The starting design is an 82-residue helical minibinder set against a HigA-family addiction module antidote protein from Gilliamella.

Target sequence: MIIGAFMEMFNPSHPGEILLDEVLPNTLNMTITDFAKHLGFSRETISRVLHGKAPISPTLAWRLELAGISTARMWLSLQSQYDLWQIKHKSNQPEIIRLVPCIDEDEDILRIAEDRLRNPGKIIEVNVDDL

Starting binder: SDALRRFRARFEEFRRRGGSNSLAAAEEFVRELAQSDDDLAEDREELVRARRDENLSDPERRFLRLVIPLMMVEIAEREAAQ

Co-folded model of the target and the binder:
């Protein structure tokens, strides 16, 4: 985990933390309670998002856009990037072999076929960046 | 890459204009970086390393915390479009 954690822990903040730390106090000057009421959510629902305990849902992202706070696309993209980074940098994950060949297709196809015959029903990812 | 120098210049402009709506300011900066011919991934790595720079002020560090995630979104969208 050391190398991967080092690269990733510097990059993504949970998008709810952006709302909590920068948007609410600096742009909106609103309490969490007033913010939640404006968006039509309970304070508890919004508080969990702002503290990184829940993702930004498509509904919340759309209501943020309606309120003039960036776009729904941006909030959902930030959430997806955060989630993907957390998954990619977990230390104990299965090895997945590619099912789609890289640029050097003949060698990759043979390697994938041999592994599938040896391990039926188990999929091991081969990183696209390996070629 | 001169990403850190451009970041500081944009941050000073943001401050001169009153320092409000930091998210929109960060989005504008990332859009400008993305429209240049610079390698956006190299720019992001320079800015990530700058988080450890002793010479960044606390307001600069907070603004950088907005910029880096927005750059990641832009990089990912470019890779998906290829």

All structures and outcomes here are a structural model's predictions, plausible but untested by experiment.

The binder's fourth helix lays Leu66, Leu70 and Val73 against a largely hydrophobic target surface that includes Ile18, Met74 and Leu78, while its Arg65 and Glu77 form salt bridges. Binder Leu23, in helix 2, rests on target Val23 and Trp75, and binder Val48, in helix 3, meets target Phe10. Every mutation is in the binder, and each variant is built from and compared with the reference, the best design so far.

Q: What does p.Arg65Lys do in helix 4?

A: The variant is expected to be a stronger binder and becomes the reference. Arginine forms salt bridges with target Glu17 and Asp21, whereas lysine only grazes target Ser13 and Asp21. Binder Ser22 gains a hydrogen bond to target Glu22, but the contacts do not clearly explain the improvement.

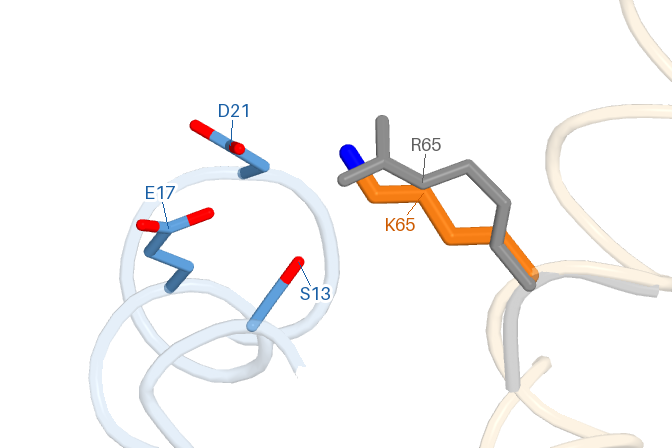
The p.Arg65Lys site, with the old side chain gray, the new one orange, and target Ser13, Glu17 and Asp21 blue. Only one of the repeated predictions is pictured each time, with dashes for its possible hydrogen bonds; the text goes by what most predictions agree on, which may be fewer bonds.

Q: How does p.Leu23Phe fare in helix 2?

A: A weaker binder is expected, so leucine stays. Phenylalanine keeps leucine's contacts with target Ile18, Val23 and Trp75 and also reaches Leu78. The rigid ring may fit this hydrophobic patch less comfortably, despite touching more of it.

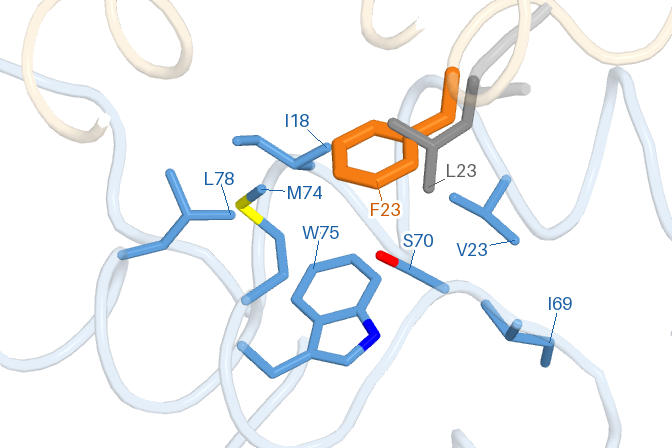
The p.Leu23Phe site with target Ile18, Val23, Trp75 and Leu78.

Q: What follows from p.Arg44Phe in helix 3?

A: This is expected to be a much stronger binder, and the mutation is carried forward. Arginine hardly reaches target Phe10, while phenylalanine nestles against target Phe6, Met7 and Phe10. Binder Ala41, Val48 and Ile68 also gain packing on the target's N-terminal segment. An aromatic ring probably covers this greasy surface better than a charged group, which is costly to take out of water.

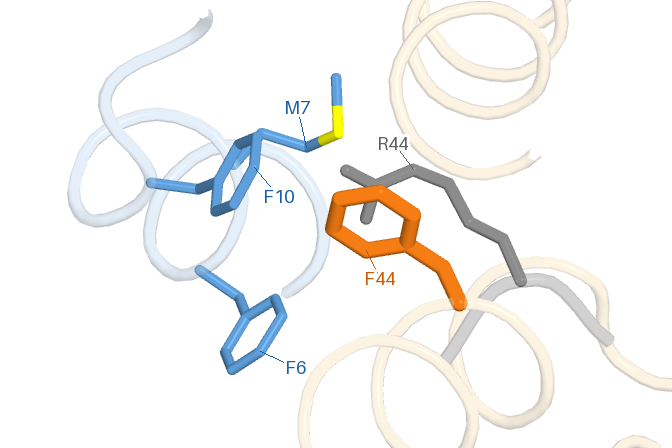
The p.Arg44Phe site with target Phe6, Met7 and Phe10.

Q: What happens when p.Pro69Asp and p.Met72Gly enter helix 4 together?

A: The result is expected to be a stronger binder, and both join the reference. Proline only brushes target Ile18 and Leu78. Aspartate hydrogen-bonds to the side chain and backbone of target Ser13, and its own backbone bonds to target Gln81. Glycine gives up methionine's packing against target Met7, Phe10 and Pro12, while binder Lys65 gains a hydrogen bond to the backbone of target Asn11. Polar pairing with this target loop plausibly outweighs the lost packing, though neither mutation can be credited alone.

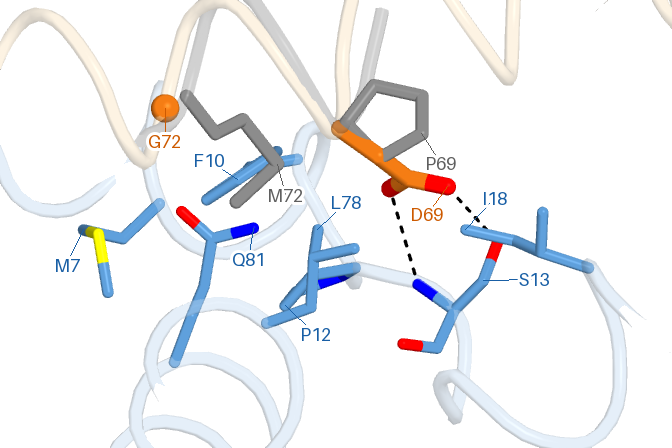
The p.Pro69Asp and p.Met72Gly sites with target Phe10, Pro12, Ser13 and Gln81.

Q: What is the effect of p.Asp69Thr in the same helix?

A: It is expected to give a much weaker binder and is discarded. The hydrogen bonds to target Ser13 and Gln81 disappear, as does the one from binder Lys65 to target Asn11. Threonine merely skims target Phe10, Ile18 and Leu78. Its hydroxyl apparently cannot replace a carboxylate that engages backbone and side chain at once.

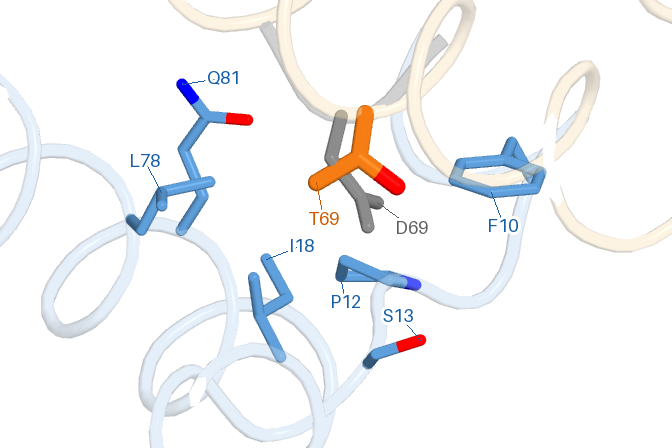
The p.Asp69Thr site with target Phe10, Ser13, Ile18, Leu78 and Gln81.

Q: Where does p.Ser22Asn, in helix 2, leave the design?

A: Predicted binding is about the same, and serine stays. Both small polar side chains hydrogen-bond to target Glu22, so they seem to do the same job.

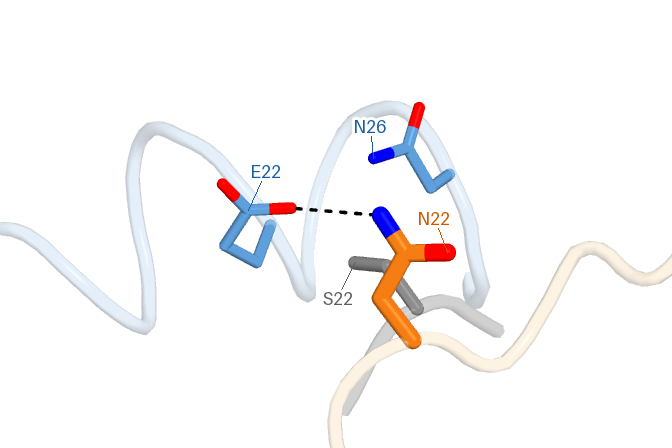
The p.Ser22Asn site with target Glu22 and Asn26.

Q: How does p.Val73Gln in helix 4 compare?

A: The variant is expected to be a weaker binder, so valine remains. Glutamine preserves the packing against target Ser77 and Leu78 and the backbone hydrogen bond to Gln81, but loses target Met74, which binder Leu23 now contacts. A polar amide probably suits this mostly nonpolar spot less well than compact valine.

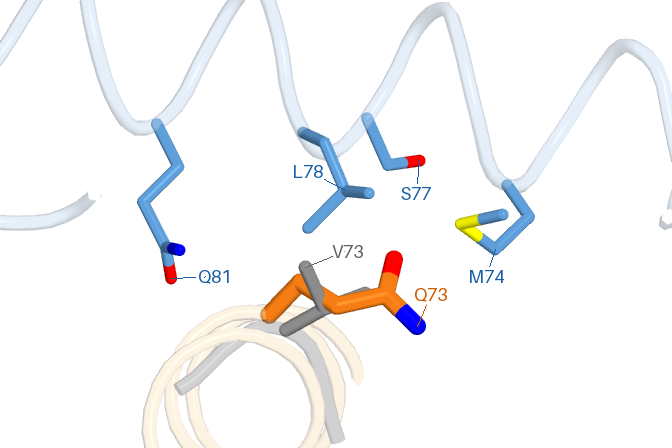
The p.Val73Gln site with target Met74, Ser77, Leu78 and Gln81.

Q: What comes of p.Arg52Ile in helix 3?

A: Little change in binding is expected, and the reference stands. Either residue lies against target Met9, suggesting that the contact uses arginine's carbon stem and has no need of its charge.

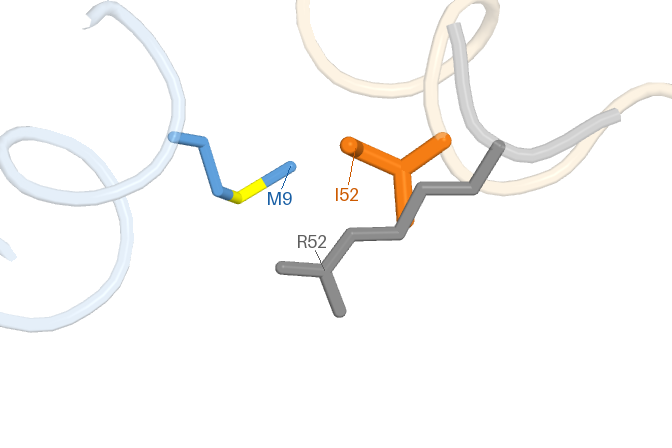
The p.Arg52Ile site with target Met9.

Q: And p.Glu77Asp, late in helix 4?

A: Expected binding is comparable, so glutamate is retained. In the reference it only grazes target Ser77, and aspartate is similarly loose against target Arg73, so the position appears peripheral. Binder Asn21 loses its hydrogen bond to target Thr27 without evident cost.

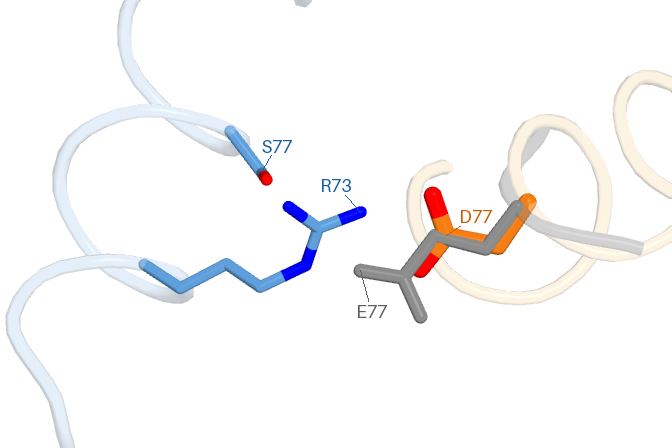
The p.Glu77Asp site with target Arg73 and Ser77.

Q: What does p.Gly72Tyr do in helix 4?

A: A weaker binder is expected, and glycine stays. Glycine scarcely meets the target, whereas tyrosine presses against target Met7, Phe10, Pro12 and Gln81. Binder Lys65 gains a salt bridge to target Glu17 but loses its bond to target Asn11, and binder Asp69 loses its backbone bond to target Gln81. The ring may disturb the neighboring hydrogen bonds by more than its packing repays.

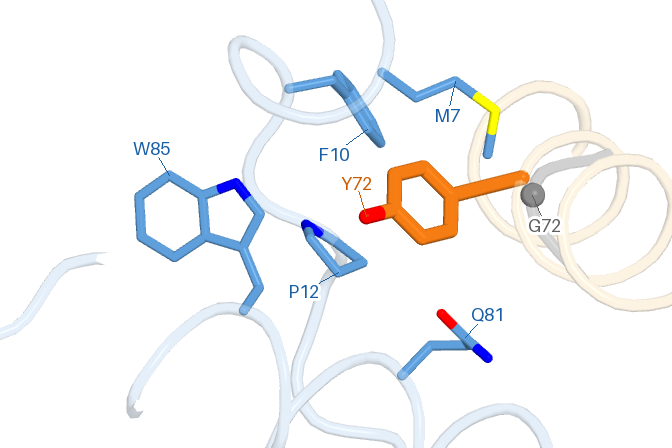
The p.Gly72Tyr site with target Met7, Phe10, Pro12 and Gln81.

Q: How do p.Asp69Ile and p.Gly72Ser fare together in helix 4?

A: This variant is expected to be a much weaker binder, and neither mutation is kept. Isoleucine trades aspartate's hydrogen bonds for packing against target Phe10, Ile18 and Leu78. Serine contacts target Phe10 and bonds to Gln81, while binder Lys65 and Val73 lose their bonds to target Asn11 and Gln81, respectively. The threonine variant points to losing aspartate as a likely cause, but serine's share is unknown.

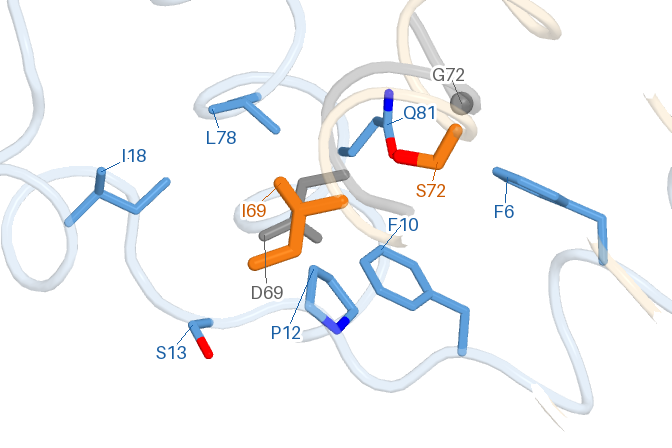
The p.Asp69Ile and p.Gly72Ser sites with target Phe10, Ser13, Ile18, Leu78 and Gln81.

Q: What results from p.Leu23Val in helix 2?

A: Binding is predicted to stay level, and leucine is kept. The shorter side chain gives up close packing on target Val23 and Trp75 and only brushes target Ile18, Val23 and Ser70. Binder Asn21 also loses its bond to target Thr27. Snug packing here seems dispensable.

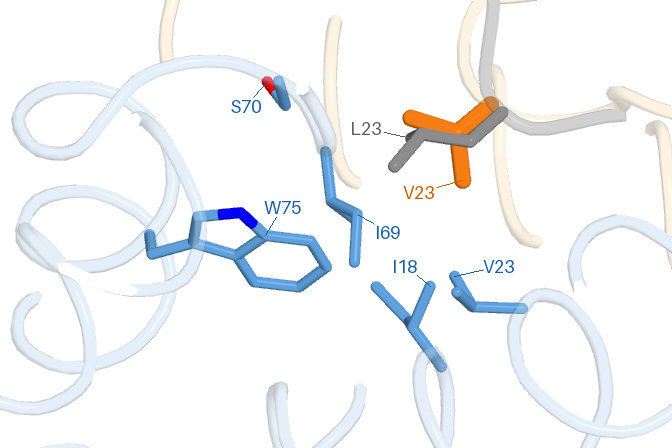
The p.Leu23Val site with target Ile18, Val23, Ser70 and Trp75.

Q: What if p.Leu23Val is combined with p.Arg49Met in helix 3?

A: No appreciable shift in binding is expected, so neither is adopted. Valine loosens its contacts as before, and methionine rests on target Met9 just as arginine does, probably supplying similar nonpolar surface.

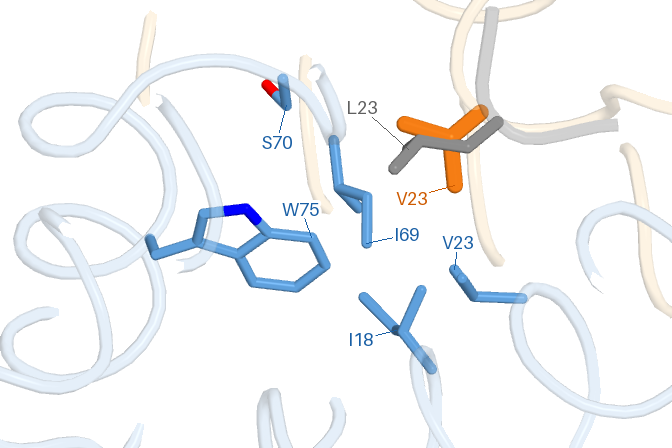
The p.Leu23Val site in this variant, with target Ile18, Val23, Ser70 and Trp75.

Q: How does p.Arg52Lys in helix 3 turn out?

A: It is expected to bind about as well as the reference, which stands. Lysine also leans on target Met9, consistent with a contact that various carbon-rich side chains can provide.

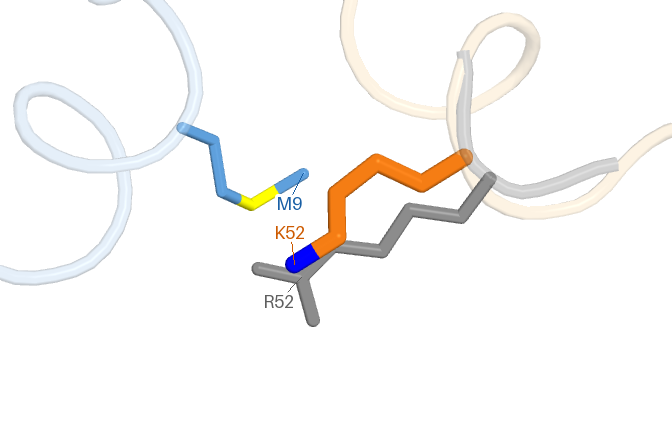
The p.Arg52Lys site with target Met9.

Q: What about p.Phe44His in the same helix?

A: Predicted binding is essentially unchanged, and phenylalanine stays. Histidine loses target Ile2 but still packs against target Phe6 and Phe10. A flat ring, even a fairly polar one, seems sufficient against these aromatics.

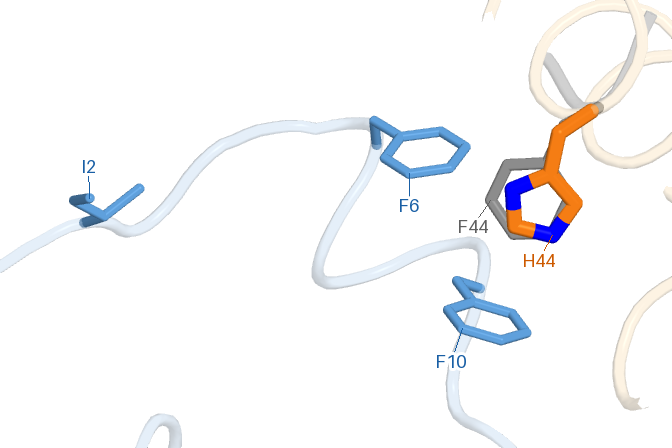
The p.Phe44His site with target Ile2, Phe6 and Phe10.

Q: What does p.Asn21Asp do in the loop before helix 2?

A: An equivalent binder is expected, so asparagine remains. Both residues touch and hydrogen-bond to target Thr27, and their shared shape may matter more than their differing charge.

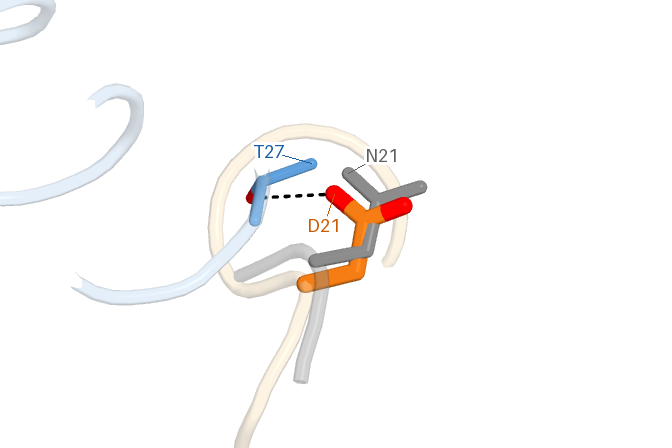
The p.Asn21Asp site with target Thr27.

The best design overall carries p.Arg44Phe, p.Arg65Lys, p.Pro69Asp and p.Met72Gly. It is expected to be a much stronger binder than the start, and its interface is predicted with confidence.

Final binder: SDALRRFRARFEEFRRRGGSNSLAAAEEFVRELAQSDDDLAEDFEELVRARRDENLSDPERRFLKLVIDLMGVEIAEREAAQ

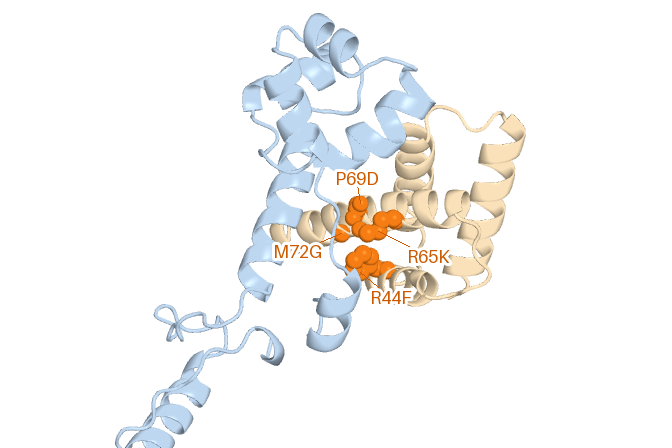
The final complex, with the target pale blue, the binder pale orange, and side chains that differ from the start as orange spheres.

Against this target, the predictions chiefly favor a ring at binder position 44, phenylalanine or histidine, covering target Phe6 and Phe10, and aspartate at binder position 69, hydrogen-bonding to target Ser13. Along the binder's fourth helix they also prefer lysine to arginine at 65, glycine to tyrosine at 72, and compact, nonpolar valine at 73 against target Met74 and Leu78. Binder positions 21, 22, 49, 52 and 77 tolerate the substitutions tried.

The predictions most strongly disfavor giving up binder Asp69, and also count against arginine at 44, phenylalanine at 23 and glutamine at 73. Added packing appears to be a poor trade when it costs the hydrogen bonds around target Asn11, Ser13 and Gln81.